Researcher: The target is sarcosine oxidase subunit delta from Streptomyces: MPDYIHCPNCPEKKPQPFSKVGPQEARFINEARGVQDGHGWWRCESRTPKGRCLWVQPHWRQAKGFSLPETFR

The starting antibody Fv is: VH: QVQLVQSGAEVKKPGASVKVSCKGSGYPLKYYFIHWVRQAPGQRLEWIGEIDPQFGETKYNQKFKGRVTLTVDISASTAYMELSSLRSEDTAVYYCARIGEKGSSSIWGQGTLVTVSS VL: DVVMTQSPLSLPVTPGEPASISCRSSQSLPPSDGNNYLNWYLQKPGQSPQLLIYGVSKRASGVPDRFSGSGSGTDFTLKISRVEAEDVGVYYCMQNSQDRLTFGQGTKVEIK

Predicted structure:
Amino acid sequence: MPDYIHCPNCPEKKPQPFSKVGPQEARFINEARGVQDGHGWWRCESRTPKGRCLWVQPHWRQAKGFSLPETFR
Amino acid sequence: QVQLVQSGAEVKKPGASVKVSCKGSGYPLKYYFIHWVRQAPGQRLEWIGEIDPQFGETKYNQKFKGRVTLTVDISASTAYMELSSLRSEDTAVYYCARIGEKGSSSIWGQGTLVTVSS
Amino acid sequence: DVVMTQSPLSLPVTPGEPASISCRSSQSLPPSDGNNYLNWYLQKPGQSPQLLIYGVSKRASGVPDRFSGSGSGTDFTLKISRVEAEDVGVYYCMQNSQDRLTFGQGTKVEIK
Repeated sequence: MPDYIHCPNCPEKKPQPFSKVGPQEARFINEARGVQDGHGWWRCESRTPKGRCLWVQPHWRQAKGFSLPETFR
Repeated sequence: QVQLVQSGAEVKKPGASVKVSCKGSGYPLKYYFIHWVRQAPGQRLEWIGEIDPQFGETKYNQKFKGRVTLTVDISASTAYMELSSLRSEDTAVYYCARIGEKGSSSIWGQGTLVTVSS
Repeated sequence: DVVMTQSPLSLPVTPGEPASISCRSSQSLPPSDGNNYLNWYLQKPGQSPQLLIYGVSKRASGVPDRFSGSGSGTDFTLKISRVEAEDVGVYYCMQNSQDRLTFGQGTKVEIK
């Protein structure tokens, strides 16, 4: 079940659906951010013509979030 | 190969500024935090700060706040550290580093010696 | 601020013998959210630091299994089961909390 969270990548002002990241995202997050808890991060599941949103963050910590590379769309 | 290559050694007078560059290659610099660390002769490694290249957002060791500025030029795949109002105690080797969970992502530049002397 | 204190600061060793380095933090590591990491680095003469151990006990890629890390709370240990000549240099513990990195003073390991 998704949680609804404000996404800084999305133009809408309303909360977007987020779900927990998969293993590939978790591994990338760990290497990119120097953390060990990437498996507990959440990804915005908003859809665009280009594909899935790239924004990831710890559950309620937007300030720690960032955008994944395009290869994750 | 993934690497960080830093600019060459600098000799500066007290009160001047220095800007050290750190060019990343072999990986997309935009996504990985860059840390700056220095080591004065015979002293421990000392963290200066970090920058999130994707947003330009920084955190600084309070010891250096007000004198240090970290920036990044994404298009050049290069991070910069500028240290102002130099003092003799700022003489050190300055490193940039990408610090990840696993050893393959713990990448350090070769270091840049900054010498501050009158 | 988290202060990291190493002992000993100088460690002369005979090749083939074990070595042990202690690192003590001023605050318990890691915090309950798991984001505070204890790492060990080796700085060989004339080189940049290189990662040996991350997350207290996990060996970095390419690090021989003679290196091991252990500990919890405020007390952490790096062990070298059989020191080799290539292991000389300065060993640093480091904590990587969400707000800053801090390093121990370093332990200089040298062949006696």

Modeller: All the structures and binding effects here come from computation, not from measurement.

Researcher: With each chain numbered sequentially, the first trial is heavy F55→H, in CDR-H2. Which way does binding move?

Modeller: The starting design has no reliable placement on the target, so the contacts of heavy F55 are unknown. Predicted binding moves downward. The histidine variant cannot be placed either, which leaves no contacts to explain the drop. The starting design stays.

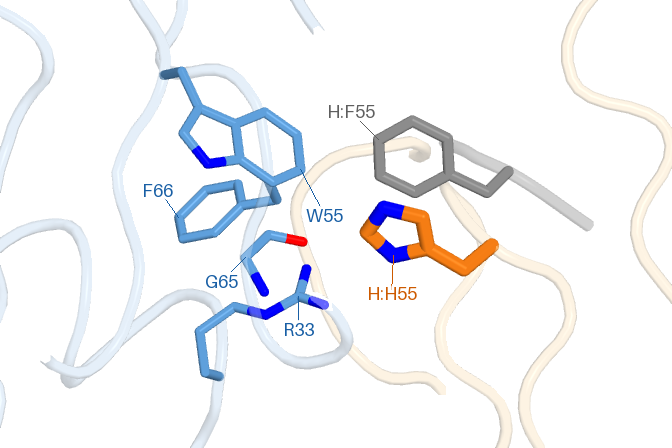
Heavy F55→H is shown with the old side chain in gray, the new one in orange, and target R33, W55, G65 and F66 in blue. These views use one predicted model apiece and draw its polar contacts as dashes; the text counts only contacts that most of the models share.

Researcher: What is the expected outcome of heavy D52→I, in the same loop?

Modeller: The aspartate's partners are also unknown at this stage. Binding is probably diminished, and the mutation is dropped. The pose remains uncertain, so it is only a guess that the site prefers a charged group to a branched hydrocarbon.

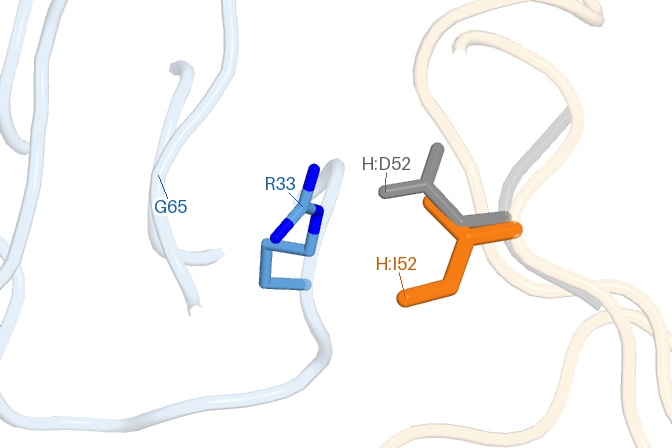
Heavy D52→I is shown with target R33 and G65.

Researcher: Does heavy F55→K impair binding?

Modeller: Again, the phenylalanine has no contacts to go on. No, binding is predicted to improve, and this becomes the best design so far. The complex now takes a well-defined pose, with heavy K55 hydrogen bonding to the backbone of target A63 and G65. Lysine's ammonium group, on its flexible arm, likely suits the backbone carbonyls there. Phenylalanine cannot donate such bonds, and histidine may be too short or rigid to reach.

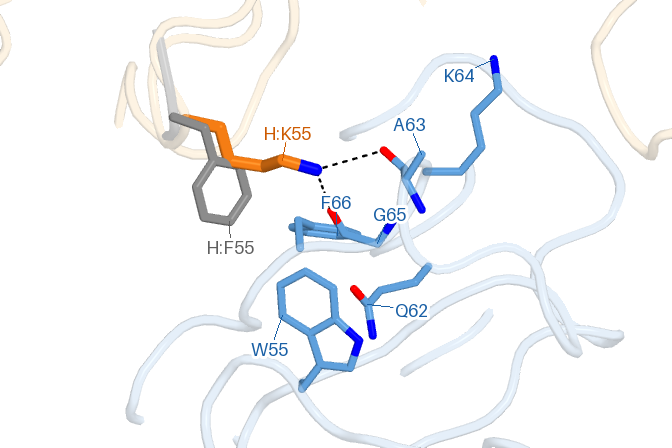
Heavy F55→K is shown with target W55 and Q62 through F66.

Researcher: In which direction does heavy K55→R + G100→A + S104→M take binding?

Modeller: Heavy K55 holds the backbone of target A63 and G65. In CDR-H3, heavy G100 grazes target E31 and G34, and heavy S104 just brushes target E31. Modelled binding deteriorates, so none of these is kept. The pose becomes uncertain. Arginine's broad tip may fit the backbone site poorly, or the added bulk may crowd CDR-H3, but the trial cannot separate these possibilities.

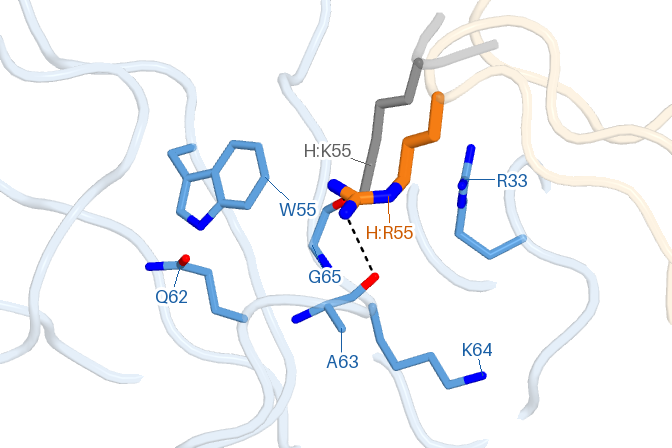
Heavy K55→R is shown with target R33, W55 and Q62 through G65.

Researcher: What should we expect from heavy Y31→L, in CDR-H1?

Modeller: The tyrosine lies against target F28, L68 and P69, and its backbone hydrogen bonds to target R33. Binding is predicted to be greatly diminished, so tyrosine stays. With leucine, the antibody has no dependable placement. A broad aromatic ring probably covers this hydrophobic patch in a way that a smaller, branched side chain cannot.

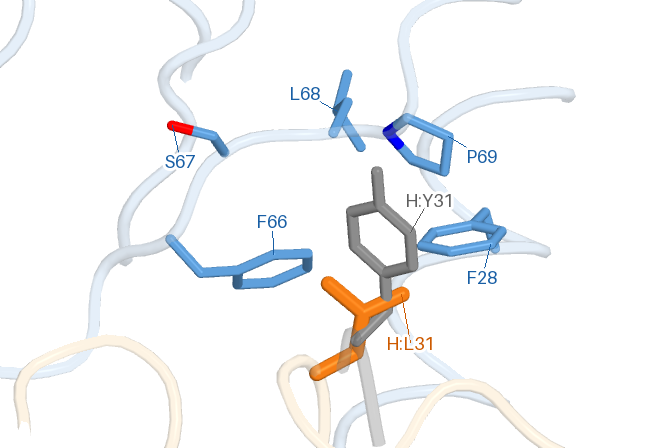
Heavy Y31→L is shown with target F28 and F66 through P69.

Researcher: Is binding impaired by heavy Q54→H, in CDR-H2?

Modeller: Heavy Q54 rests on target S67 and hydrogen bonds to its backbone. Yes, predicted binding is severely impaired, and glutamine is retained. No clear pose emerges for the variant. Histidine can form hydrogen bonds too, but its ring may not put a donor or acceptor where glutamine's flexible amide does.

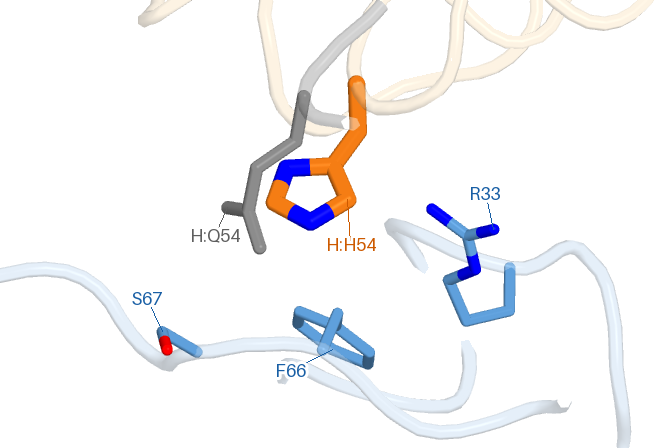
Heavy Q54→H is shown with target R33, F66 and S67.

Researcher: Which way does binding go with light N35→Y, in CDR-L1?

Modeller: The asparagine makes only glancing contact with target V35 and D37. Computed binding goes up, and the mutation joins heavy K55 in the best design so far. Light Y35 lies across target Q36, D37 and H39 and hydrogen bonds to that histidine. Nearby, light Y37 gains a hydrogen bond to the backbone of target Q36. The larger side chain seems to span a gap that asparagine leaves open, seating the light chain against this target loop.

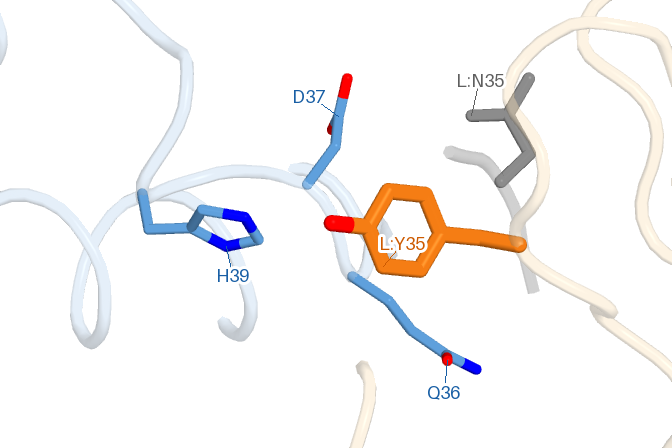
Light N35→Y is shown with target Q36, D37 and H39, with the old binder laid onto the new pose.

Researcher: What is the likely result of heavy K55→S on that design?

Modeller: The lysine still bonds to the backbone of target A63 and G65. Binding is expected to weaken, so lysine stays. Serine makes no lasting contact with the target. It is polar but presumably too short, which supports the idea that this position needs reach as well as a hydrogen bond donor.

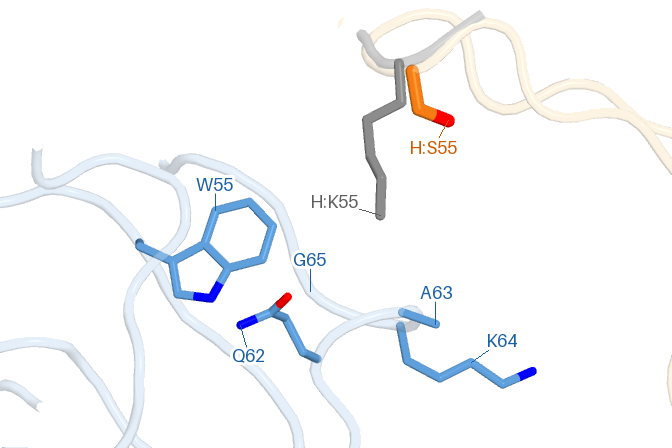
Heavy K55→S is shown with target W55 and Q62 through G65.

Researcher: Does heavy Y31→M harm binding?

Modeller: Here the tyrosine sits against target F28, S67, L68 and P69, with its backbone bonded to target R33. Yes, modelled binding suffers badly, and the mutation is discarded. The variant cannot be positioned with confidence. Methionine is hydrophobic and more flexible than leucine, yet neither substitutes for tyrosine, which suggests that the flat ring matters beyond simple greasiness.

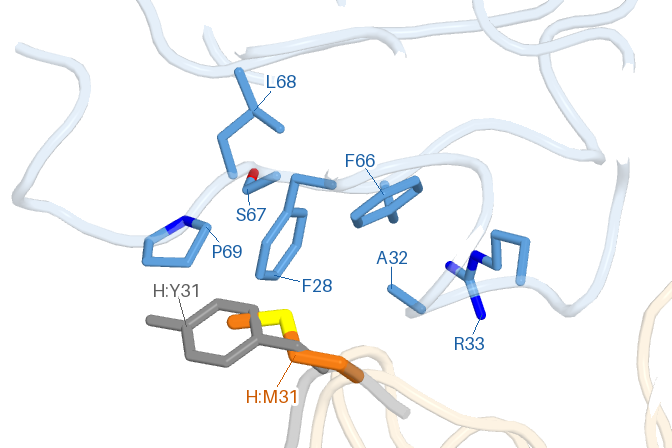
Heavy Y31→M is shown with target F28, A32, R33 and F66 through P69.

Researcher: With light Y35 now present, what direction does heavy Q54→H give?

Modeller: Heavy Q54 has the same packing and hydrogen bond at target S67 as before. Predicted binding falls steeply, and glutamine stays. The pose is once more unresolved, so the added light chain contacts apparently cannot make up for changing this residue.

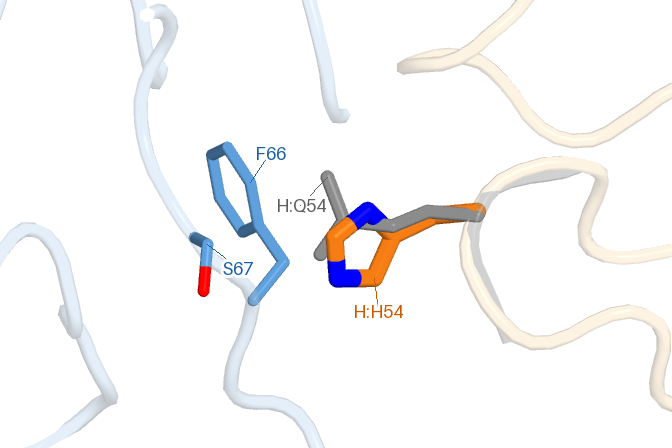
Heavy Q54→H is shown with target F66 and S67.

Researcher: What outcome is expected for heavy K102→H, in CDR-H3?

Modeller: This lysine only skims target E31. Binding is probably reduced in the predictions, and the mutation is not carried forward. Histidine settles against target N30, but neighbouring heavy E101 loses both its packing and its hydrogen bond with that residue. The new contact appears to displace a more useful one.

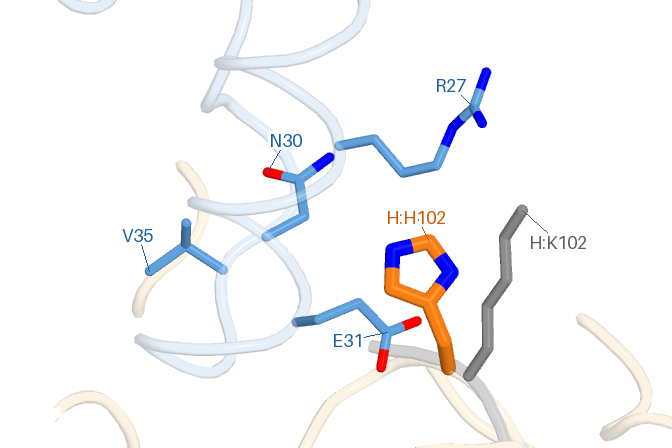
Heavy K102→H is shown with target R27, N30, E31 and V35.

Researcher: Does heavy F33→L, in CDR-H1, impair binding?

Modeller: The phenylalanine leans on target R33, and its backbone hydrogen bonds to the backbone of target A32. No, computed binding improves, and leucine enters the best design so far. It keeps the same contacts, while heavy E101 stops packing against target Q36. Those changes do not explain the gain, though a smaller side chain may fit more comfortably beside target R33.

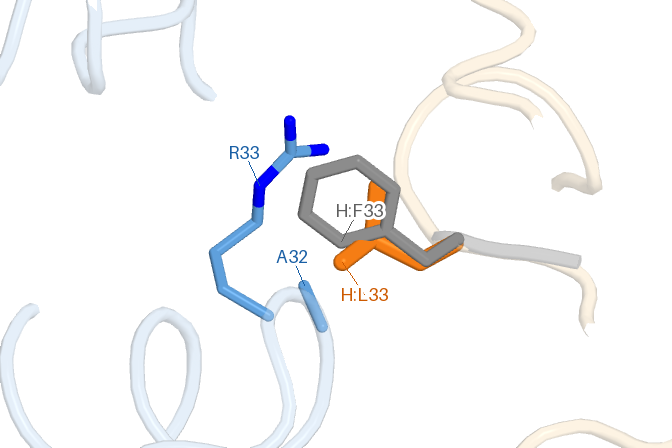
Heavy F33→L is shown with target A32 and R33.

Researcher: Does binding shift either way with heavy K102→Q?

Modeller: The lysine still has only marginal contact with target E31. Predicted binding shows no clear shift, so the best design so far keeps lysine. Glutamine brushes target E31 just as lightly, which suggests that the positive charge contributes little here.

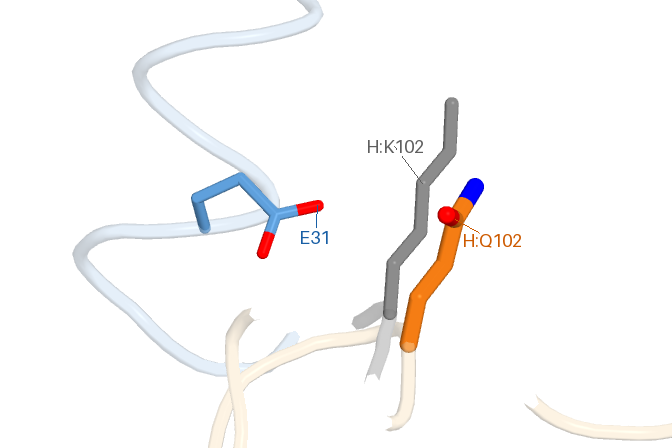
Heavy K102→Q is shown with target E31.

Researcher: What is expected of heavy E101→Q?

Modeller: The glutamate touches and hydrogen bonds to target N30, but it also sits close to target E31, another negative charge. Binding is predicted to improve, and the mutation is carried forward. Heavy Q101 lies along target G34, V35 and Q36 instead. Glutamine has nearly the same shape without the charge, so the likely benefit is relief from repulsion, along with a closer fit to the target loop.

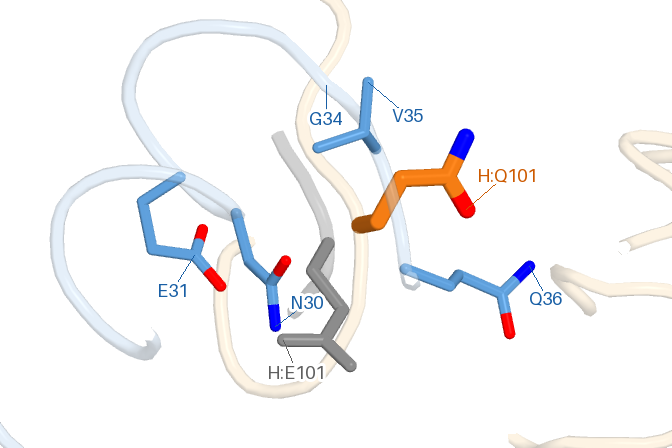
Heavy E101→Q is shown with target N30, E31, G34, V35 and Q36.

Researcher: Is binding impaired by heavy K102→Q + S104→G + S105→L?

Modeller: Heavy K102 scarcely reaches target E31, and neither serine has a steady partner on the target. No, modelled binding improves, and all three mutations are kept. Heavy Q102 forms a backbone-to-backbone hydrogen bond with target V35 and rests against target Q36, while heavy I99 gains packing against target A32, R33 and G34. Heavy G104 and L105 make no persistent target contact. In exchange, heavy Q101 gives up its packing against target G34 and Q36, and light Y35 loses its hydrogen bond to target H39.

CDR-H3 seems to reseat itself, perhaps helped by glycine's backbone freedom. No single mutation can take the credit: heavy K102→Q alone makes little difference in the earlier trial, where heavy E101 is still present, and the other two are never tried separately.

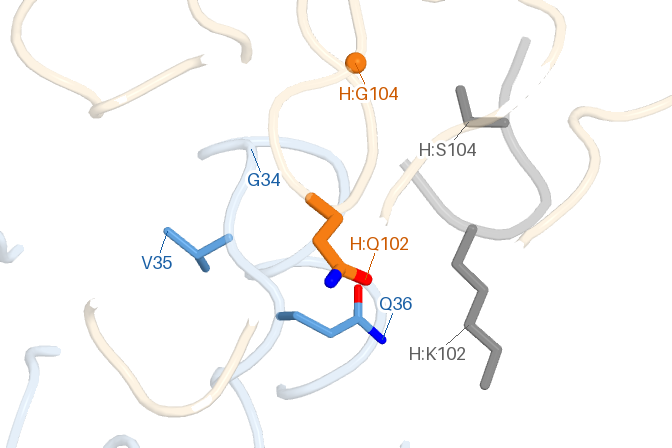
Heavy K102→Q + S104→G is shown with target G34, V35 and Q36, with the old binder laid onto the new pose.

Researcher: Which design is best overall?

Modeller: It carries heavy F33→L + F55→K + E101→Q + K102→Q + S104→G + S105→L and light N35→Y. It is predicted to bind far better than the start, with a confidently modelled interface. Its sequence is: VH: QVQLVQSGAEVKKPGASVKVSCKGSGYPLKYYLIHWVRQAPGQRLEWIGEIDPQKGETKYNQKFKGRVTLTVDISASTAYMELSSLRSEDTAVYYCARIGQQGGLSIWGQGTLVTVSS VL: DVVMTQSPLSLPVTPGEPASISCRSSQSLPPSDGYNYLNWYLQKPGQSPQLLIYGVSKRASGVPDRFSGSGSGTDFTLKISRVEAEDVGVYYCMQNSQDRLTFGQGTKVEIK

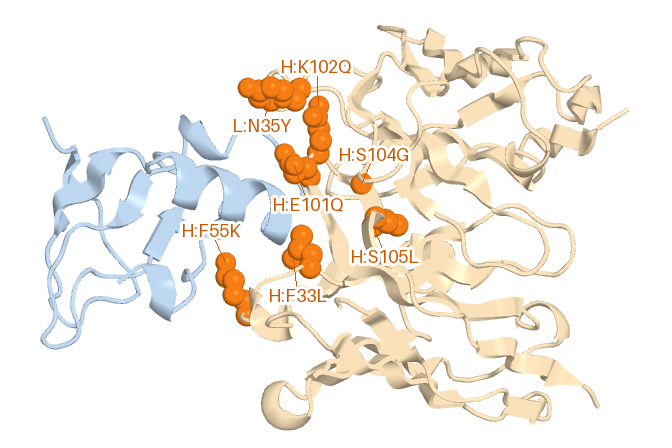
The whole final complex is shown with the target in pale blue, the binder in pale orange, and the side chains that differ from the start as orange spheres.

Researcher: What does this target want from a binder?

Modeller: The predictions favor tyrosine at heavy 31, over the hydrophobic patch of target F28, L68 and P69, with heavy Y32 alongside on target F28, E31 and A32. Target R33 is met by leucine at heavy 33 and a salt bridge from heavy D52. The target's exposed backbone calls for long, flexible polar side chains: glutamine at heavy 54 for target S67, and lysine at heavy 55 for target A63 and G65.

Along target N30 to Q36, they favor a close-fitting, uncharged CDR-H3. Heavy I99 supplies packing, heavy Q101 ends up against target N30 and E31 with a hydrogen bond to target Q36, and heavy Q102 and G103 pair backbone to backbone with target V35 and G34. Tyrosines at light 35 and 37 cover target V35 to D37 and H39. Light D33 remains near the like charge of target D37, but no trial tests whether that costs anything.

The predictions argue most strongly against leucine or methionine at heavy 31 and histidine at heavy 54. They also disfavor isoleucine at heavy 52, a short or ring-shaped side chain at heavy 55, histidine at heavy 102, and a negative charge at heavy 101 beside target E31.